An arginine on a target helix, offering both a positive charge and a long aliphatic stem, was the most distinctive residue of this site. The target was PhnG, a phosphonate C-P lyase system protein from Halobacteria, possibly one domain of it. The binder was an antibody Fv. All structures and outcomes here came from interface predictions, and no affinity was measured.

Target: MVDPHDRSDRFELIATCEAATLARFANEVLADDPPLSVRQEPRPQLLMQRVEEPVERRPFNLGEILVTPAEVDLAGERGFAMVPGKAERAALSGAIVDAAVAADHERTPAIVSALDDAAARQREQRQRAWAESKHTAVEFETMEDQQ

Starting design: VH: QVQLQESGPGLVKPSETLSLTCTVSGGPINRAYILWGWIRQPPGKGLEWIGSIDSSGTTNYNPSLKSRVTISVDTSKNQFSLKMNSMTAADTAVYYCARFNFQLAENTDKFPFYYIQYWGQGTLVTVSS VL: QSALTQPPSVSGAPGQRVAISCTGSSANIGAGNYVHWYQQLPRTAPKLLIYGNSKRSSGVPDRFSGSQSGTSASLVITGLQPEDEADYFCQSLDDSLNAQVFGTGTKVTVL

A model of the two together, with the target as the first chain:
Amino acid sequence: MVDPHDRSDRFELIATCEAATLARFANEVLADDPPLSVRQEPRPQLLMQRVEEPVERRPFNLGEILVTPAEVDLAGERGFAMVPGKAERAALSGAIVDAAVAADHERTPAIVSALDDAAARQREQRQRAWAESKHTAVEFETMEDQQ
Amino acid sequence: QVQLQESGPGLVKPSETLSLTCTVSGGPINRAYILWGWIRQPPGKGLEWIGSIDSSGTTNYNPSLKSRVTISVDTSKNQFSLKMNSMTAADTAVYYCARFNFQLAENTDKFPFYYIQYWGQGTLVTVSS
Amino acid sequence: QSALTQPPSVSGAPGQRVAISCTGSSANIGAGNYVHWYQQLPRTAPKLLIYGNSKRSSGVPDRFSGSQSGTSASLVITGLQPEDEADYFCQSLDDSLNAQVFGTGTKVTVL
């Protein structure tokens, strides 16, 4: 079970949450005019993705992925986000949201609810995509088997 | 609560340099995603943005004024300032210092956007012999 | 030759609705840049009224509303009050100038 109060779980939820939702909550947090400093400016970069091969468990490189990290200090609380793609707005918004939840900001209940809702939408989308892909994959594998 | 107060001479002779200072109280001047800027208003007329400076010292100036404007920050005094060279009668105006607050875009990937949260009271500068 | 154009004046009786347009271009409002609005009461400094097209600043009554469409924005005052008599300015970023630009200003008169 994913818990938005747990920093590791929150990091993953923010990475997949809609940018508009993150920006809205970040603006609500910033409306109180809190001290903000930037420890890492949101700047797209490439990361090498390494995984283990599932049968022999040997590492190999899947390639580079584009991510946008950001890190802030919000009223003495550190916040960090890393969002796939070129996503400066979402990364900065996410870092502010992360710091706000860590600091138990008054908006935290609404933020947690929104992160939970986003996770539920992602879960439903994956289930629907898997069902469509499963049907397509069976047809594809059947064609390849005939070869 | 942040407060801004302009100070400087109210009278400047033609061709001379205007020098204004804005003193910031209620918060430090060295903050991320905050701009400190100057706006002027000739009597009975509209508002004109002069320029701004961020915490790193990066400036942005109105292109029509850029050749004669310098904005600077002094973090030790919690102040920022405006110098404007070669003053003429057309530069007679109320000068405001201002703090621009950052806004994240909720419906586009574009940023940064800034609005003016705090204005100084304004100081009239008259350019006359 | 302002980048943002407003009507010079509008008027209404107490309780009426007035609207103030802010007409820009593809270089500013039409580029997706936010519009902010300021109220300037007589002989005072401007004060933030609306930011981000439609968000009211703290303490601003809900009879003030803002909107944006295309290259233009609008400030609407419903239930007009005598204390609303002021000058109103819009502001946005102009991408071609890389500059903050203000509208020409609108004087609201309460009859």
């Amino acid at each position: 079970m994913v818990d938005p109060h747990d920093r590791s779980d929150r990091f993953e939820l923010i990475a997949t949450c809609e940018a508009a939702t993150l920006a809205r909550f970040a603006n609500e947090v910033l409306a109180d005019d809190p001290p903000l400093s930037v420890r890492q400016e949101p700047r797209p970069q490439l990361l090498m993705q390494r995984v283990e091969e599932p049968v022999e468990r040997r590492p190999f490189n899947l390639g580079e992925i584009l991510v946008t990290p950001a890190e802030v200090d919000l009223a003495g609380e550190r916040g960090f986000a890393m969002v796939p793609g070129k996503a400066e707005r979402a990364a900065l918004s996410g870092a502010i949201v992360d710091a706000a939840v860590a600091a138990d900001h008054e908006r935290t209940p609404a933020i947690v609810s929104a992160l939970d809702d986003a996770a539920a939408r992602q879960r439903e989308q994956r289930q629907r995509a898997w069902a469509e892909s499963k049907h397509t994959a069976v047809e594809f594998e059947t064609m390849e088997d005939q070869q | 609560q942040v407060q801004l107060q302009e100070s400087g001479p109210g009278l400047v002779k033609p061709s001379e340099t205007l020098s204004l200072t804005c003193t910031v109280s209620g918060g430090p001047i060295n903050r991320a995603y905050i701009l400190w800027g100057w706006i002027r208003q000739p009597p009975g007329k509209g508002l004109e943005w002069i320029g701004s400076i961020d915490s790193s010292g990066t400036t942005n100036y109105n292109p029509s004024l850029k050749s004669r404007v310098t904005i600077s920050v002094d973090t030790s005094k919690n102040q920022f300032s405006l110098k404007m060279n070669s003053m003429t009668a057309a530069d007679t105006a109320v000068y405001y210092c201002a703090r621009f607050n950052f806004q994240l875009a909720e419906n586009t990937d574009k940023f940064p956007f800034y609005y003016i949260q705090y204005w100084g009271q304004g100081t009239l500068v008259t350019v006359s012999s | 030759q302002s980048a943002l154009t407003q009507p010079p004046s509008v008027s209404g009786a107490p309780g009426q609705r007035v609207a103030i347009s802010c007409t820009g271009s593809s270089a500013n409002i039409g580029a997706g840049n936010y519009v902010h609005w300021y109220q300037q009461l007589p002989r005072t400094a401007p004060k933030l009224l609306i930011y981000g097209n439609s968000k009211r600043s703290s303490g601003v009554p809900d009879r003030f509303s803002g909107s944006q469409s295309g290259t233009s924005a609008s400030l609407v005052i419903t239930g007009l009050q005598p204390e609303d008599e002021a000058d109103y300015f819009c502001q946005s970023l102009d991408d071609s100038l890389n500059a903050q630009v203000f509208g020409t200003g609108t004087k609201v008169t309460v009859l």

Numbering is sequential along each chain. H: and L: mark the binder's heavy and light chains, and unprefixed residues belong to the target. Initially, CDR-H3 lay against helical residues including N27, R89 and L92, while CDR-H1 met loop residue D33 and the strand from L36 to V38.

Round 1 tried H:L104->I + H:N107->D in CDR-H3. The leucine had packed against L92 and S93 and hydrogen-bonded to N27 through its backbone; the asparagine had grazed R89. Predicted affinity was higher, and both substitutions were carried forward. The isoleucine kept the N27 bond and rested on A23, R89 and S93, while the aspartate still only grazed R89. A branched side chain may have fitted better between the helices, but neither substitution was tested alone.

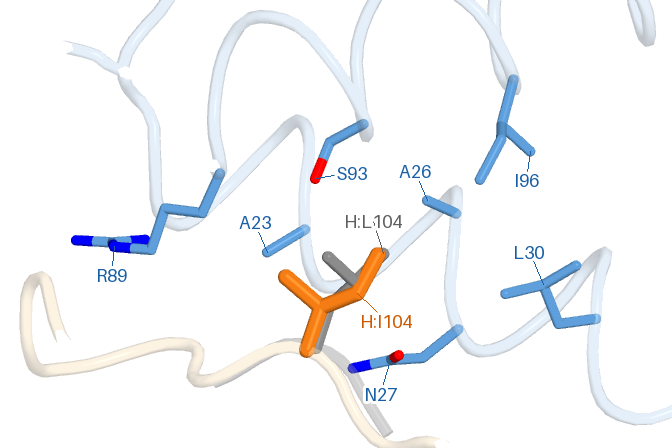
H:L104->I among A23, N27, R89 and S93, with the old side chain gray, the new one orange and target residues blue. In every panel, a dashed line is a polar contact in that particular model; some don't hold up in repeat predictions, and the text doesn't count them.

Round 2 made H:T108->N in CDR-H3, where the threonine backbone had hydrogen-bonded to R89. Predicted affinity was essentially unchanged, so the threonine stayed. Asparagine also bonded to R89, suggesting that either small polar residue served.

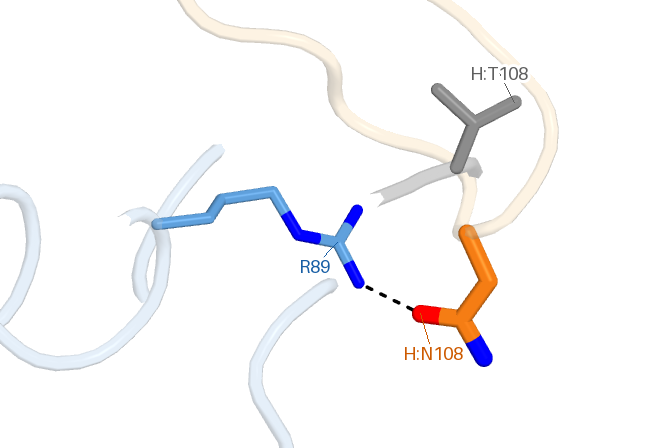
H:T108->N beside R89.

Round 3 combined H:F102->T + H:E106->A in CDR-H3. The phenylalanine had leaned on L92; the glutamate had packed on A23 and R24 and hydrogen-bonded to N27. The model rated binding about equally likely, and the pair was dropped. Threonine made no steady contact, and alanine lay against A19 and A20. H:Q103 now bonded to N27 and H:F111 covered L92, perhaps compensating, although H:R31 and H:Y33 lost polar contacts.

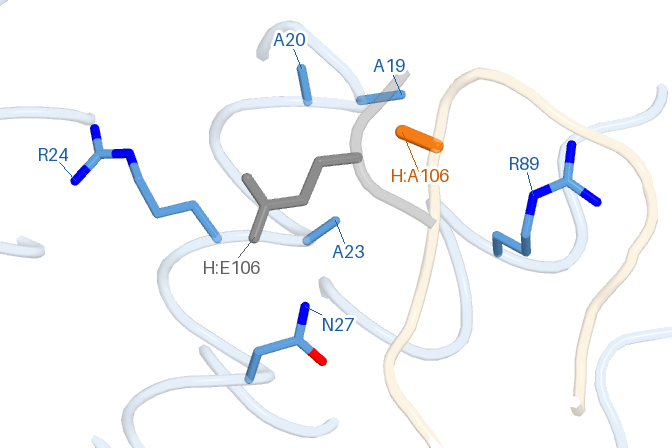
H:E106->A near A19, A20, A23, R24 and N27.

Round 4 tested H:R31->K in CDR-H1. The arginine had formed a salt bridge with D33 and packed on L36. Predicted affinity held level, and arginine was retained. Lysine kept the bridge, bonded to the P34 backbone and touched P35, so the positive charge probably mattered more than the group carrying it.

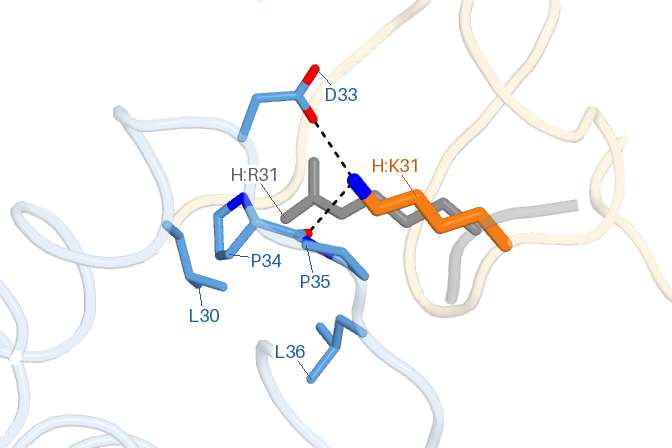
H:R31->K with D33, P34, P35 and L36.

Round 5 paired H:A105->D + H:E106->Q in CDR-H3. The alanine backbone had hydrogen-bonded to R89, and the glutamate had contacted A23, R24 and N27. This variant was less likely to bind, by the model, and was discarded. Those contacts survived and glutamine added a backbone bond to R89, but H:I104 left S93. The charge changes may have disturbed the loop, though their effects could not be separated.

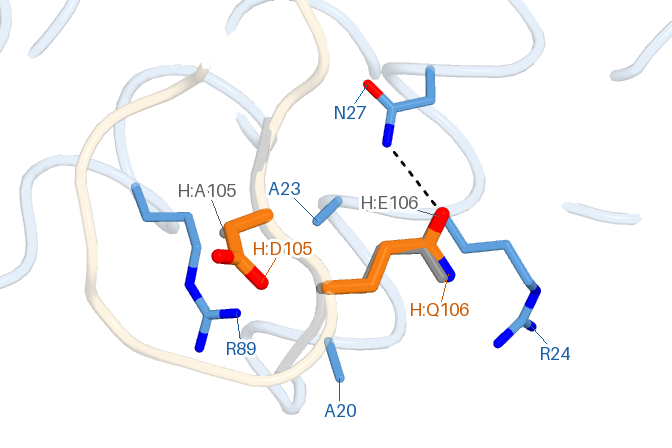
H:A105->D + H:E106->Q near A23, R24, N27 and R89.

In round 6, H:F113->Y changed a CDR-H3 residue with no steady target contact. Predicted affinity rose, making this the best design so far. Tyrosine did not engage the target either, but H:Q103 gained a bond to the N27 backbone while H:T108 lost its bond to R89. Any benefit was presumably indirect, through loop shape.

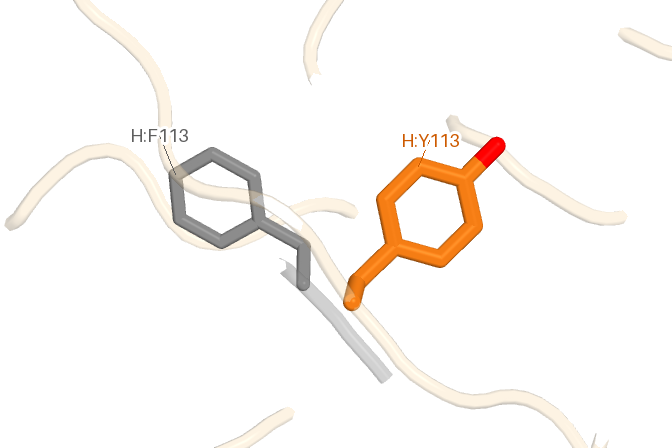
H:F113->Y, with no target residue close enough to draw.

Round 7 introduced H:A105->L, where alanine had bonded to R89 through its backbone. Predicted affinity was far lower, and alanine stayed. The backbone bond persisted, but H:Q103 lost N27 and H:I104 lost L92, while other contacts formed with L30 and R89. The longer side chain may have rearranged the loop without finding a target surface of its own.

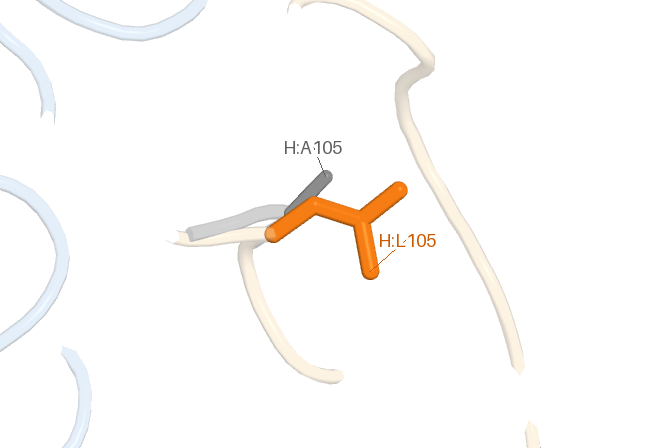
H:A105->L, with no target residue within drawing range.

Round 8 joined H:Y115->W + L:Y51->F, in CDR-H3 and the light-chain framework respectively. Both tyrosines had brushed A31. By the model, the result was much less likely to bind, and neither substitution was kept. Neither new ring touched the target steadily; H:F102 moved from L92 to L30, and H:Q103 lost its N27 bond. One or both tyrosines may have supported the loop, since their faint target contacts hardly explained the drop.

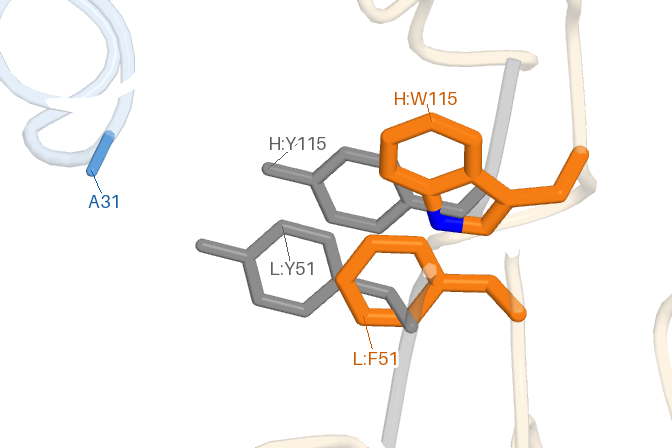
H:Y115->W + L:Y51->F near A31.

Round 9 returned to H:R31->K, now with H:Y113 present. The arginine had bridged to D33 and bonded to the P34 backbone. Again predicted affinity hardly moved, and arginine remained. Lysine reproduced both interactions, consistent with either cation sufficing.

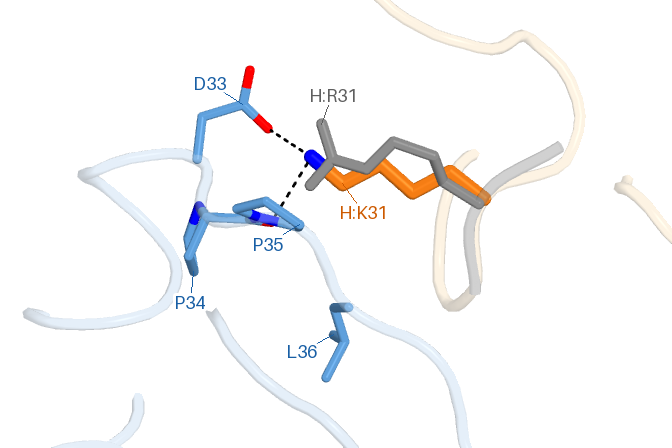
H:R31->K beside D33 and P34.

Round 10 examined H:Y33->F in CDR-H1. The tyrosine had packed on V38 and L92 and hydrogen-bonded to E41. The substitution lowered predicted affinity and was set aside. Phenylalanine packed on L36, V38 and L92 but lacked the hydroxyl for E41, and the backbone bond between H:A32 and L36 disappeared too. That hydroxyl probably helped hold CDR-H1 against the strand.

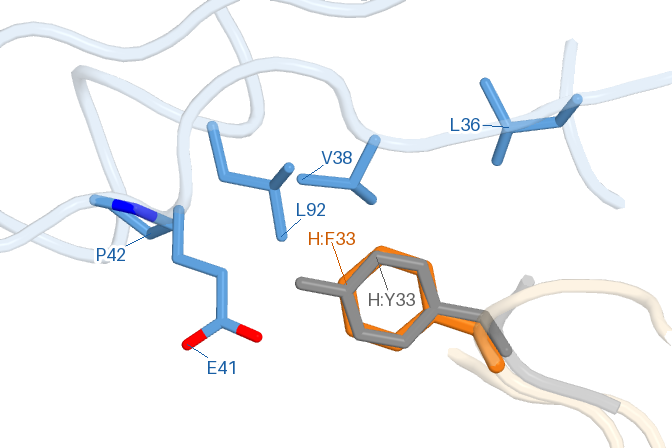
H:Y33->F among L36, V38, E41 and L92.

Round 11 shortened a side chain with H:E106->D. The glutamate had rested on A23 and R24 and bonded to N27. The model made binding far less likely, so glutamate stayed. No reliable pose emerged from which to read contacts. Because alanine had been tolerated in round 3, albeit alongside another substitution, lost reach alone seemed an incomplete explanation; a carboxylate held nearer the backbone may have been unfavorable.

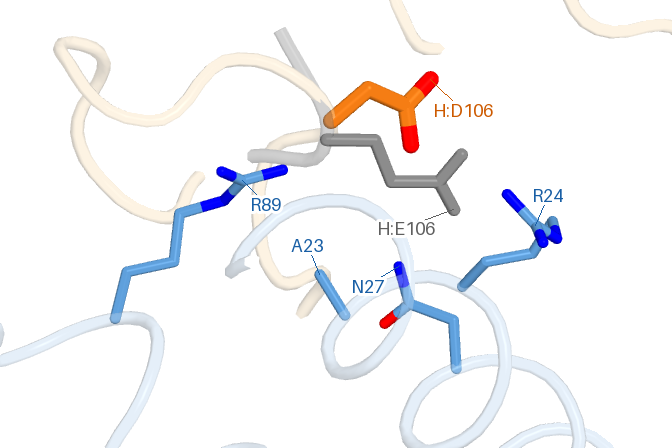
H:E106->D with A23, R24, N27 and R89.

Round 12 tried H:P112->L in CDR-H3, where proline had made no lasting target contact. Predicted affinity came out higher, and this became the best design so far. Leucine only skimmed L92, but H:F102 shifted from L92 onto L30 and L36, and H:Y33 added packing on E41. Removing proline's backbone constraint plausibly let the loop settle differently.

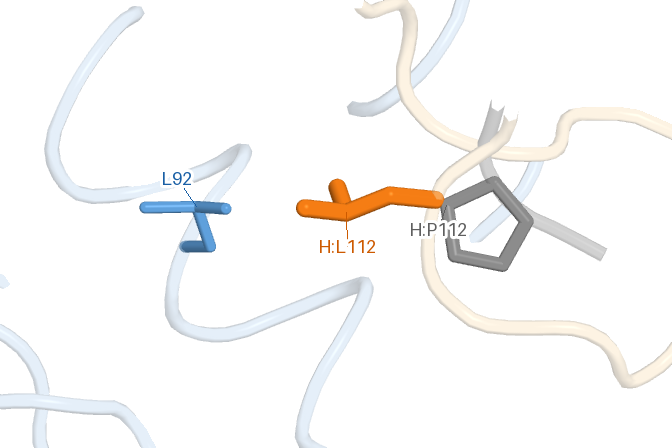
H:P112->L near L92.

Round 13 made H:F102->V, replacing the ring that now lay on L30 and L36. The design was about as likely to bind, by the model, and phenylalanine was retained. Valine just reached L30, H:Q103 lost N27, and H:Y33 lost its packing on E41. As in round 3, the ring appeared dispensable, though the contacts did not explain why these losses cost so little.

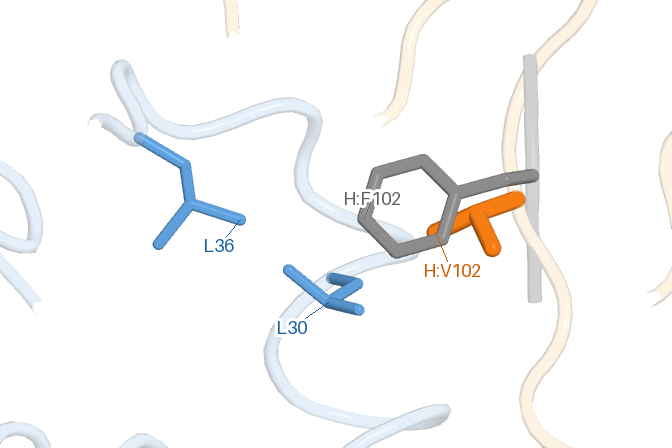
H:F102->V with L30 and L36.

Round 14 reversed a charge with H:D107->K. The aspartate had no steady target partner by then. Predicted affinity stayed similar, and aspartate remained. Lysine grazed R89, and H:Q117 gained a bond to D33 while H:Q103 lost its bond to N27. Charge at this peripheral position seemed to matter little.

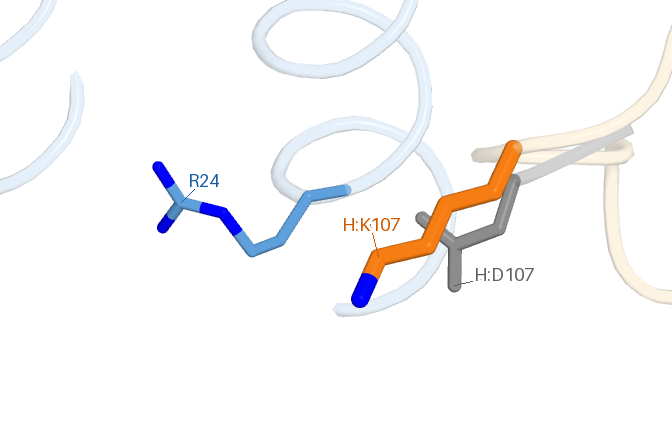
H:D107->K near R24.

Round 15 combined H:A32->T + H:A105->V. In CDR-H1, H:A32 had paired backbones with L36 and packed on L36 and S37; H:A105 had bonded to R89 through its backbone. There was no clear change in predicted affinity, and both alanines stayed. Threonine traded the old contacts for packing on V38, while valine kept the R89 bond. Compact valine may have fitted where leucine had not, although the paired substitution left this uncertain.

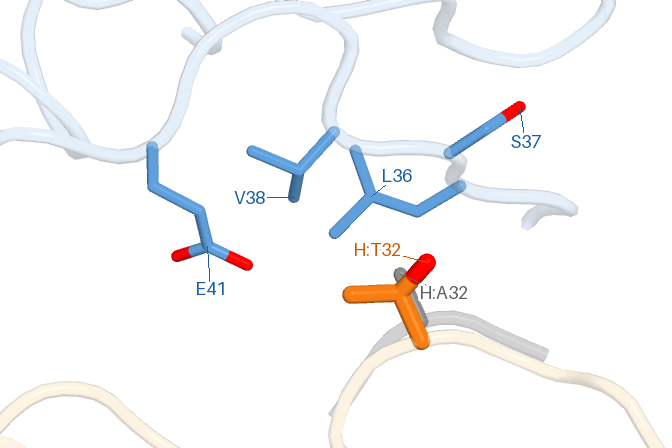
H:A32->T near L36, S37, V38 and E41.

The best design overall came from round 12 and carried H:L104->I + H:N107->D + H:P112->L + H:F113->Y. Its predicted affinity was far higher than the starting design's, and its interface was modelled confidently.

Final design: VH: QVQLQESGPGLVKPSETLSLTCTVSGGPINRAYILWGWIRQPPGKGLEWIGSIDSSGTTNYNPSLKSRVTISVDTSKNQFSLKMNSMTAADTAVYYCARFNFQIAEDTDKFLYYYIQYWGQGTLVTVSS VL: QSALTQPPSVSGAPGQRVAISCTGSSANIGAGNYVHWYQQLPRTAPKLLIYGNSKRSSGVPDRFSGSQSGTSASLVITGLQPEDEADYFCQSLDDSLNAQVFGTGTKVTVL

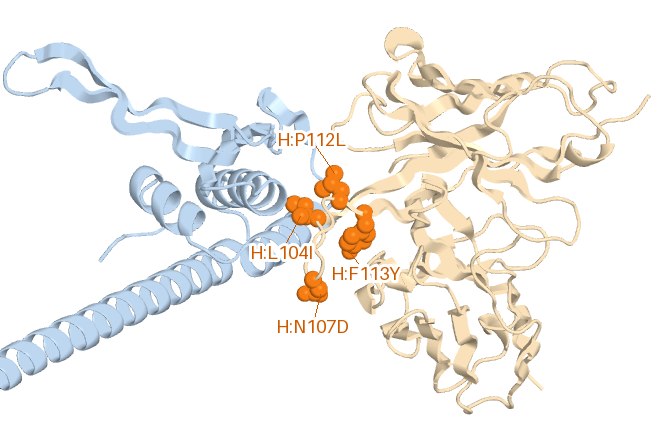
The final complex, with the target pale blue, the binder pale orange and side chains differing from the start as orange spheres.

Against the target's helices, the predictions favored hydrophobic H:I104 among A23, L30, R89, L92 and S93, and aromatic H:F111 over P42, E88, R89 and L92. They favored a compact residue at H:105, its backbone bonded to R89, and accommodated glutamate at H:106 reaching N27. Along the loop and strand, they favored arginine or lysine at H:31 for D33, which also paired with H:R99, and tyrosine at H:33 for V38, L92 and E41. Behind the interface, H:L112 and H:Y113 were preferred, probably for shaping CDR-H3, while H:102, H:107 and H:108 tolerated change. The predictions argued against leucine at H:105, aspartate at H:106, removing the H:Y33 hydroxyl, and the pairs H:A105->D + H:E106->Q and H:Y115->W + L:Y51->F.